Interviewer: The target is a transthyretin-like family protein from Mesorhabditis belari: MRIQFFIVAFLLAVQPVTTSNQAIRIAGKLLCSGKSITGRVHLKSGSNFLTRGTLKDVRTEPDGRFELSWSSRWFNWPVAEPKLSIYTDCVVKECRRESKFPLSESNFTSGTEAQLIDLGDIEIRALRWVRYCNYEKGDLT

The starting binder is a nanobody, numbered sequentially along its chain: QVQLQESGGGLVQPGGSLRLSCAASGSDISKYVLGWYRQPPGKQREWVATISPGGSAYYADSVKGRFAISRDNAKNTVYLQMNDLKPEDTAVYYCNALLQLQTSWGQGTQVTVSS

Predicted complex (target, then binder):
Amino acid sequence: MRIQFFIVAFLLAVQPVTTSNQAIRIAGKLLCSGKSITGRVHLKSGSNFLTRGTLKDVRTEPDGRFELSWSSRWFNWPVAEPKLSIYTDCVVKECRRESKFPLSESNFTSGTEAQLIDLGDIEIRALRWVRYCNYEKGDLT
Amino acid sequence: QVQLQESGGGLVQPGGSLRLSCAASGSDISKYVLGWYRQPPGKQREWVATISPGGSAYYADSVKGRFAISRDNAKNTVYLQMNDLKPEDTAVYYCNALLQLQTSWGQGTQVTVSS
Repeated sequence: MRIQFFIVAFLLAVQPVTTSNQAIRIAGKLLCSGKSITGRVHLKSGSNFLTRGTLKDVRTEPDGRFELSWSSRWFNWPVAEPKLSIYTDCVVKECRRESKFPLSESNFTSGTEAQLIDLGDIEIRALRWVRYCNYEKGDLT
Repeated sequence: QVQLQESGGGLVQPGGSLRLSCAASGSDISKYVLGWYRQPPGKQREWVATISPGGSAYYADSVKGRFAISRDNAKNTVYLQMNDLKPEDTAVYYCNALLQLQTSWGQGTQVTVSS
């Protein structure tokens, strides 16, 4: 008479992700009312002012073009709350205007190289923005 | 991911008008920054116009006063009204949509301004 019971156990294999870097590469050109403008572009992590950090900081070329490339040096957990911040003095001459772009894990690739995310010409006045007037941070652009 | 399809291009005489349409599918465009770009024969693609989610419009100097960008979020469509067309406006016109660093491009529509 029959027959062993087969027990099917689902083993969730948690595979350590131990050696892959994360990388991102972004390019664009800044415009203010259709004319090129200079600025700064930051790749940031975190949201709390005590814990947030700038992973990469680039200045635009004189013609408003920029390219930001970053990769982690170590395998780490995904970058916490990544965002791209664009700083210009468009519209408000004496105050820096910040436009924030939340990023997702899909904007990063595994490894040390990333496909270019080309944003094209970016009209700053068309972006959602936060006015930012802070001369004490010492960042002129 | 939003997909974009341009229409309304064609052959027109100098001083004429055309209206380009760009129909979006796969996502609601209401949060997108939308734009029109063009690539003249043998030249690099250049910016033409941009419209914010709030409806503010911005133009390249070469088209200011002749072109008007608009959006109809209910129809999921962006338009470019082109008036007083000139031979230098001859190009392939591309629609563009930007949200959170994701860019999408249409396939392009040919505009030819010739006698």

How does it sit?

Designer: The prediction finds no reliable placement for it. All structures and binding effects here come from computation, not experiment.

Interviewer: The first candidate has K31Q in CDR1 and Y58R in CDR2.

Designer: Computed binding goes down. Neither version docks convincingly, so contacts can't say why.

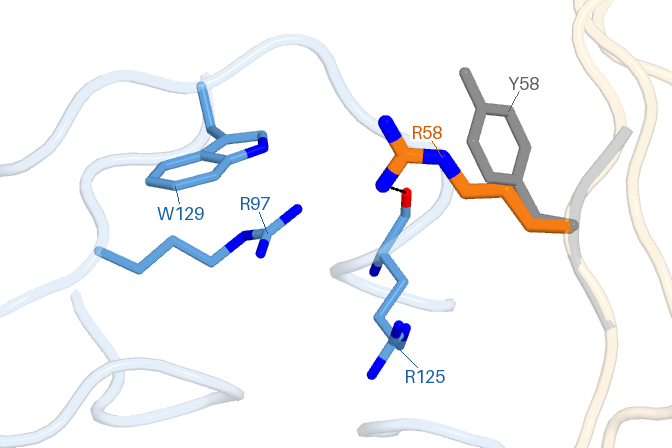
Y58R near target Arg97, Arg125 and Trp129, with the old binder laid onto the new pose, the old side chain gray, the new orange and target residues blue. In every panel, a dashed line is a polar contact in that particular model; only those that persist from model to model count as bonds in the text.

Interviewer: What about S52V in CDR2 with L101M in CDR3?

Designer: That comes out behind in the prediction. The binder trades a hydroxyl for a methyl and takes a more flexible hydrophobic chain, but remains unplaced.

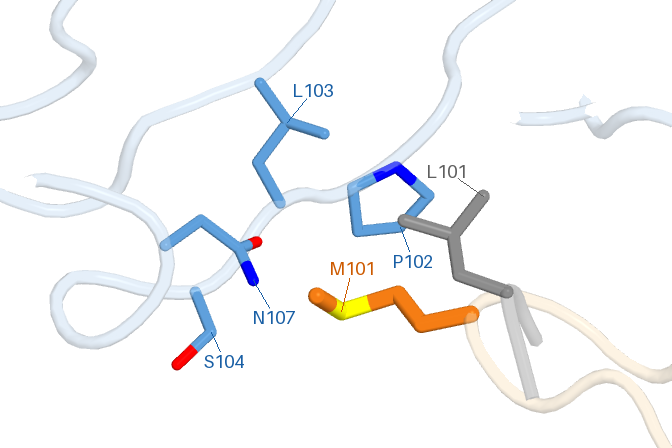
L101M near target Pro102, Leu103 and Asn107, with the old binder laid onto the new pose.

Interviewer: And Q100G alone, in CDR3?

Designer: It is expected to reduce affinity. Glycine removes the side chain and frees the backbone, but the pose stays uncertain.

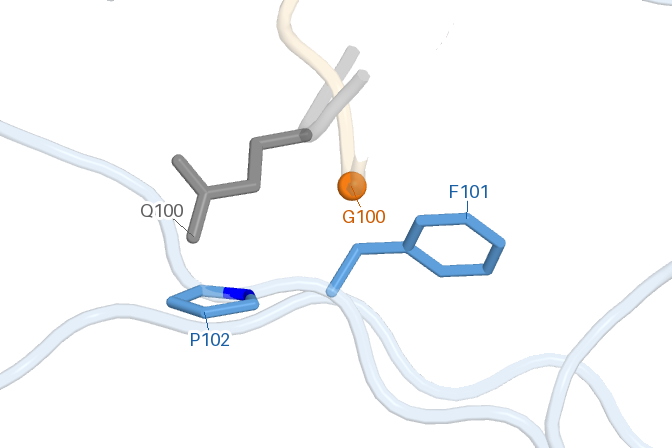
Q100G with target Phe101 and Pro102.

Interviewer: K31R with L101D?

Designer: Computed binding drops. CDR1 keeps its positive charge while CDR3 swaps a hydrocarbon for an acid, and there are no dependable contacts to interpret.

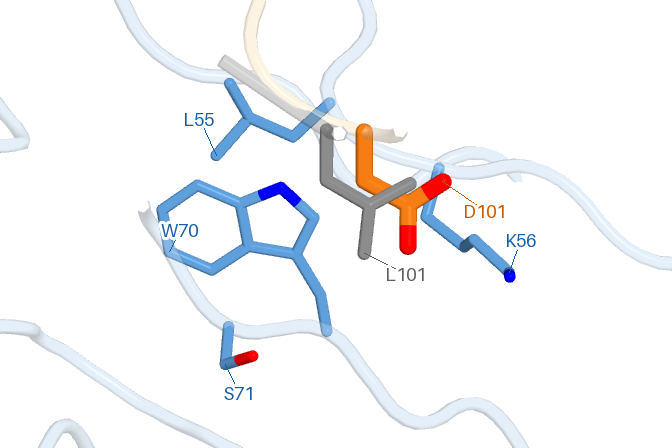
L101D near target Leu55, Lys56 and Trp70, with the old binder laid onto the new pose.

Interviewer: K31D, together with T50F in CDR2?

Designer: This candidate falls behind in the prediction. With no settled pose, I can't separate the charge reversal from the added ring.

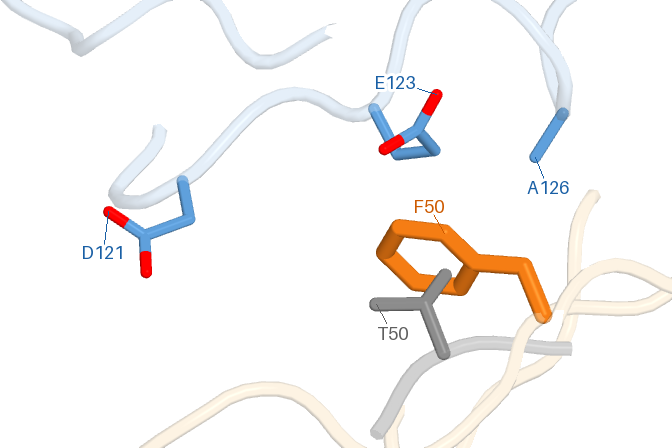
T50F with target Asp121, Glu123 and Ala126.

Interviewer: L101V by itself?

Designer: Predicted affinity declines. The shorter side chain leaves the placement unresolved, and the starting design is still the incumbent.

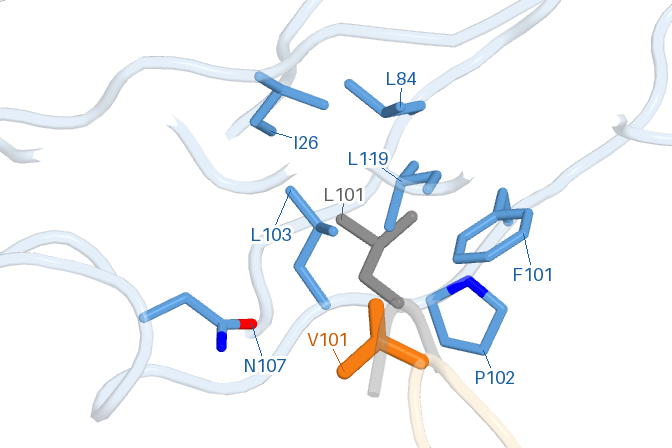
L101V with target Ile26, Leu84, Phe101 and Leu103.

Interviewer: Q100G with T103V, both in CDR3?

Designer: Computed binding goes up, and this becomes the incumbent. A pose emerges, with binder Gly100 grazing target Phe101 and binder Val103 grazing target Asp118. Q100G alone loses ground in the prediction, so replacing threonine's hydroxyl with a methyl makes the difference alongside glycine. Such light contacts don't fully explain it.

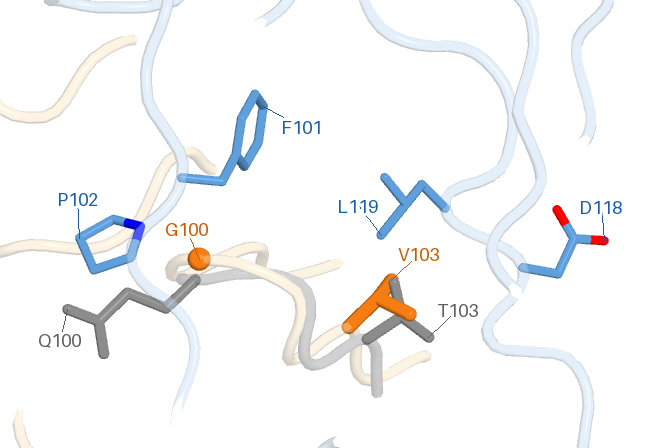
T103V and Q100G with target Phe101, Pro102, Asp118 and Leu119.

Interviewer: On that background, K31D with L101V?

Designer: The pair is expected to enhance affinity, and both carry forward. Binder Lys31 has no consistent partner, whereas Asp31 brushes target Arg128, an opposite charge. Binder Leu101 lies against the target's hydrophobic Ile26, Phe101, Leu103, Ile117 and Leu119; valine keeps Phe101, Leu103 and Leu119. Neither mutation can be credited separately, and L101V's earlier result suggests context matters.

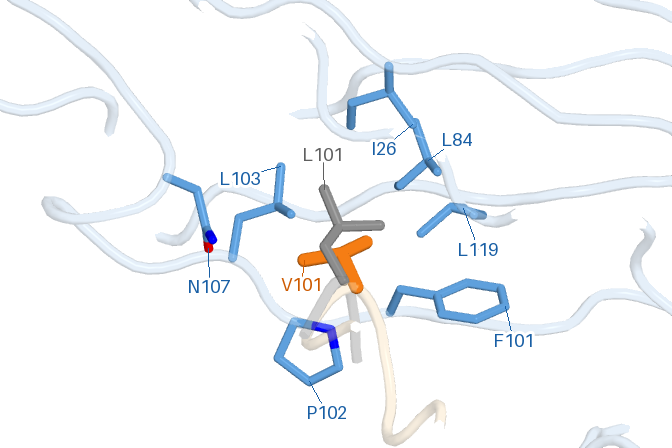
L101V with target Ile26, Phe101, Leu103 and Leu119.

Interviewer: Next, D31E with V103Y?

Designer: Computed binding falls sharply, and the pose becomes unreliable. In the incumbent, Asp31 skims target Arg128, and Val103 skims target Ile117 and Asp118. Tyrosine may be too bulky beside that loop, though the longer acid could contribute.

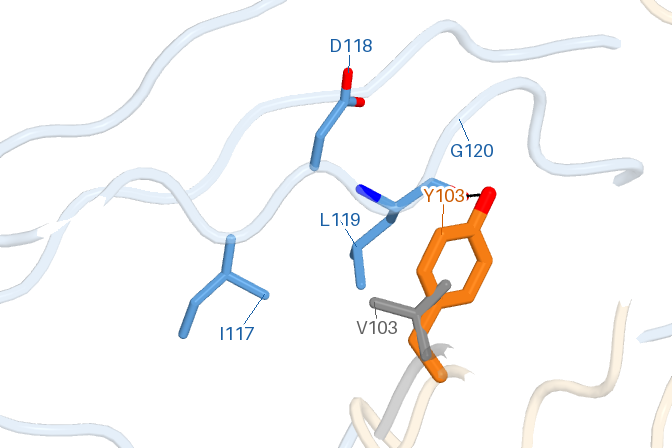
V103Y with target Ile117, Asp118, Leu119 and Gly120.

Interviewer: D31R with G100K?

Designer: It comes out far behind in the prediction, with no trustworthy placement. Binder Gly100 sits lightly against target Phe101 and Leu119, a poor setting for a long, charged lysine. The new CDR1 arginine might also repel target Arg128.

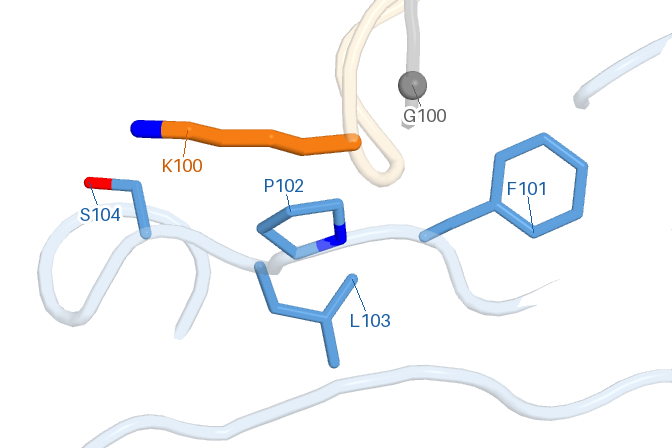
G100K with target Phe101, Pro102 and Leu103.

Interviewer: Y58W on its own?

Designer: Computed binding rises greatly, making this the incumbent. Binder Tyr58 rests against target Glu123, Arg125 and Ala126. Tryptophan keeps those and reaches target Ser33, so its broader ring probably covers this surface better. CDR3 shifts too: Val101 gives up target Leu119, Leu98 and Val103 settle against it, and Val103 also presses on target Asp118.

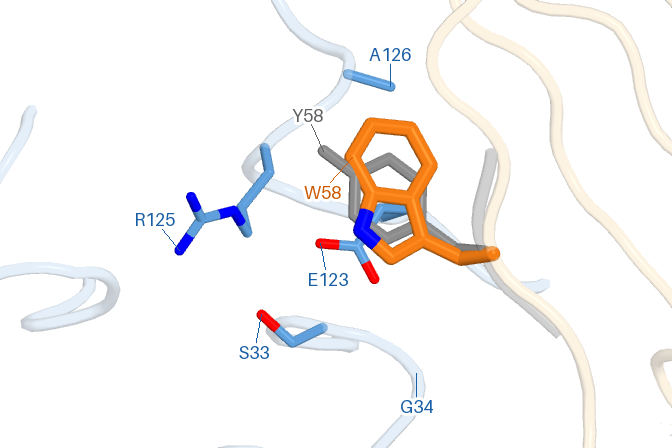
Y58W with target Ser33, Glu123, Arg125 and Ala126.

Interviewer: T50Y with V103N?

Designer: These are expected to reduce affinity severely, and the binder loses its defined position. Its Thr50 meets target Glu123, where a ring may not fit. Its Val103 lies along target Asp118 and Leu119, where polar asparagine would suit the leucine less well. Either could be responsible.

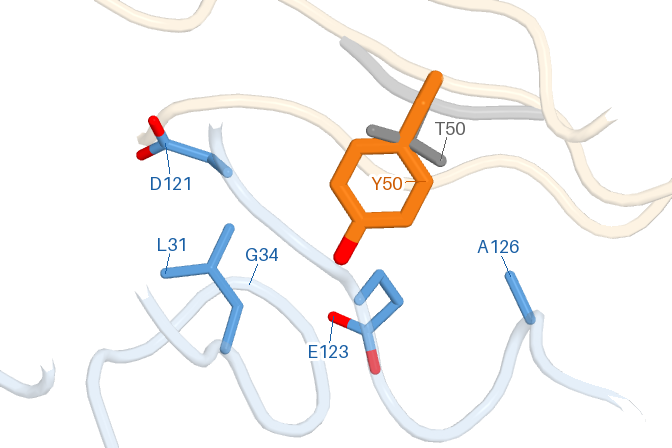
T50Y laid onto the earlier pose, with target Leu31, Asp121, Glu123 and Ala126.

Interviewer: T50N with V101T?

Designer: Predicted binding drops steeply, and no clear pose remains. Binder Val101 nestles among target Leu84, Phe101 and Leu103. Threonine has nearly the same shape but would bring a hydroxyl into that oily patch, a plausible cost. Asparagine may also disturb binder Thr50's fit against target Glu123.

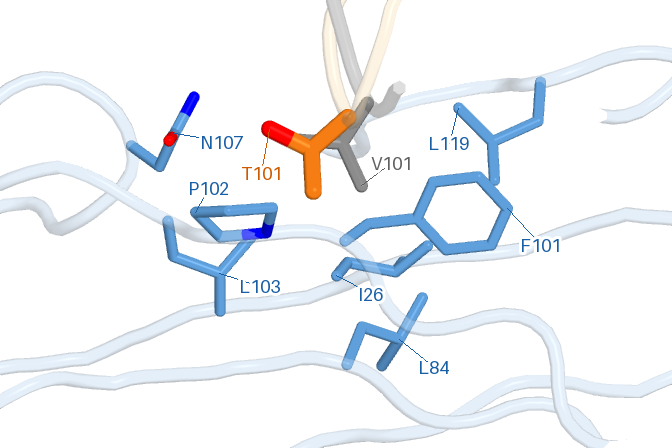
V101T laid onto the earlier pose, with target Leu84, Phe101 and Leu103.

Interviewer: D28T in CDR1, with W58Y?

Designer: The candidate trails far behind in the prediction. Binder position 28 has no lasting contact either way. Tyr58 hydrogen-bonds to target Arg125's backbone but loses Ser33. Binder Val101 regains target Leu119, and binder Lys64 moves away from the like-charged target Lys35. However, binder Tyr37 loses target Gly120, and binder Arg45 loses its salt bridge to target Asp118. Given the Y58W result, the smaller ring is the likelier cause, despite its hydrogen bond.

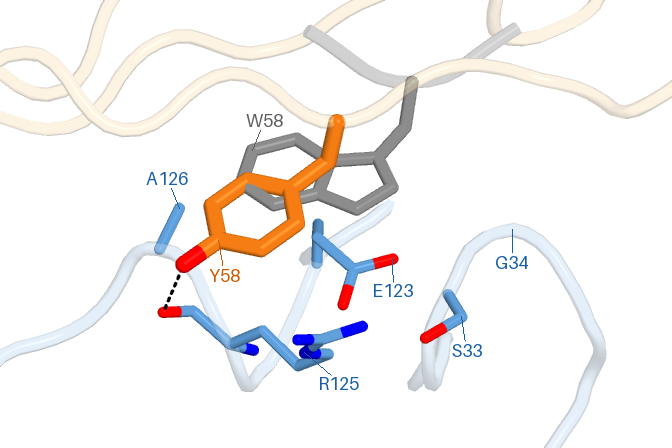
W58Y with target Ser33, Glu123, Arg125 and Ala126.

Interviewer: L98V with V101L, both in CDR3?

Designer: Computed binding goes down a long way, and the placement turns uncertain. Shortening binder Leu98 may pull it off target Leu119, while lengthening binder Val101 may crowd target Leu84, Phe101 and Leu103. An earlier incumbent docks with Leu101, though, so leucine isn't simply excluded.

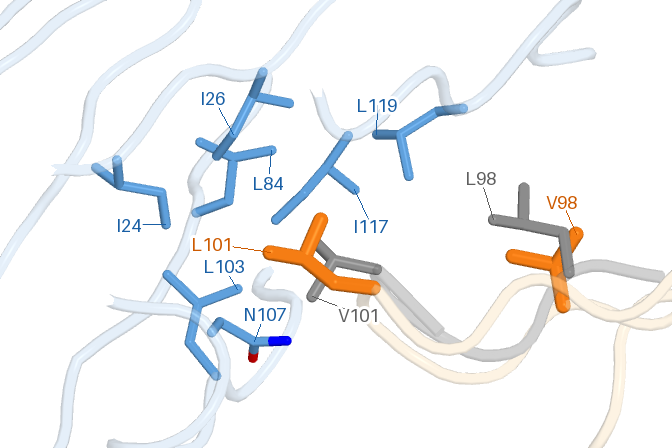
V101L and L98V with target Ile26, Leu84, Leu103 and Leu119.

Interviewer: S52Y with W58R?

Designer: A large loss of affinity is expected, with no credible pose. Binder Ser52 sits against target Ala126, perhaps leaving little room for tyrosine. Arginine gives up the broad ring of binder Trp58 and would put positive charge near target Arg125. Their effects can't be separated.

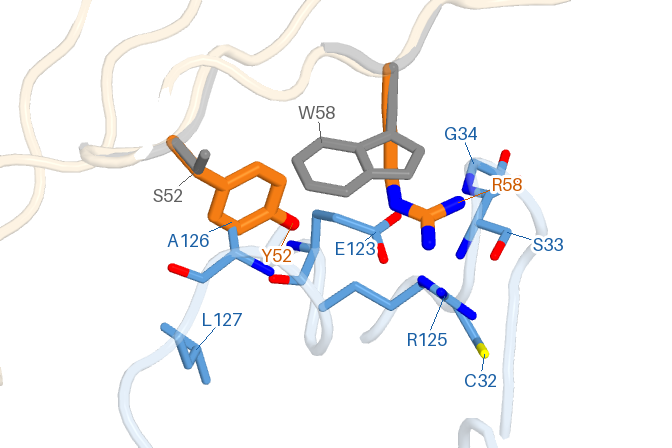
W58R and S52Y laid onto the earlier pose, with target Ser33, Glu123, Arg125 and Ala126.

Interviewer: Which design is best overall?

Designer: The one combining K31D, Y58W, Q100G, L101V and T103V. It comes out far ahead of the start in the prediction, with moderate confidence in its interface.

Its sequence is: QVQLQESGGGLVQPGGSLRLSCAASGSDISDYVLGWYRQPPGKQREWVATISPGGSAWYADSVKGRFAISRDNAKNTVYLQMNDLKPEDTAVYYCNALLGVQVSWGQGTQVTVSS

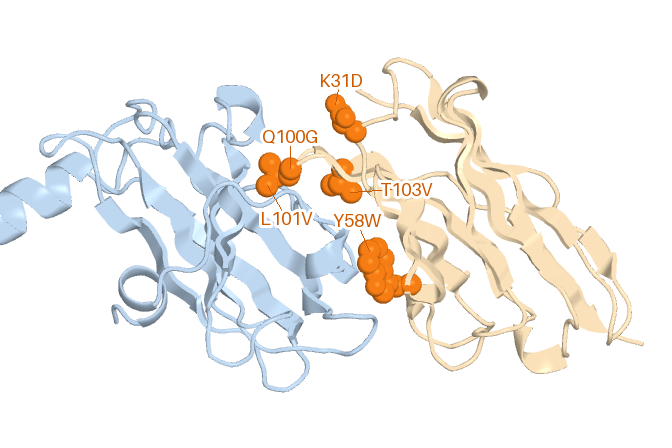
The final complex, with the target pale blue, the binder pale orange and side chains that differ from the start as orange spheres.

Interviewer: So what does this target want from a binder?

Designer: The predictions favor tryptophan at binder position 58, spanning target Ser33, Glu123, Arg125 and Ala126. That is the clearest single preference. Nearby, small binder residues Val33, Thr50 and Ser52 fit against target Ala126 or Glu123. In CDR3, they favor nonpolar side chains: Val101 against target Leu84, Phe101 and Leu103, with Leu98 and Val103 against target Leu119, and Gly100 accompanying Val103.

The framework matters too. Binder Tyr37 and Trp105 hydrogen-bond to the backbone of target Asp121 and Asp118 respectively, and binder Trp47 covers target Leu31, Gly34 and Asp121. Binder Arg45 forms a salt bridge with target Asp118, as binder Asp61 does with target Lys35.

The predictions discourage replacing the binder's Trp58, adding rings at 50, 52 or 103, putting polar groups at 101 or 103, and introducing positive charge at 31 or 100. Most of those warnings come from paired mutations, so each is tentative.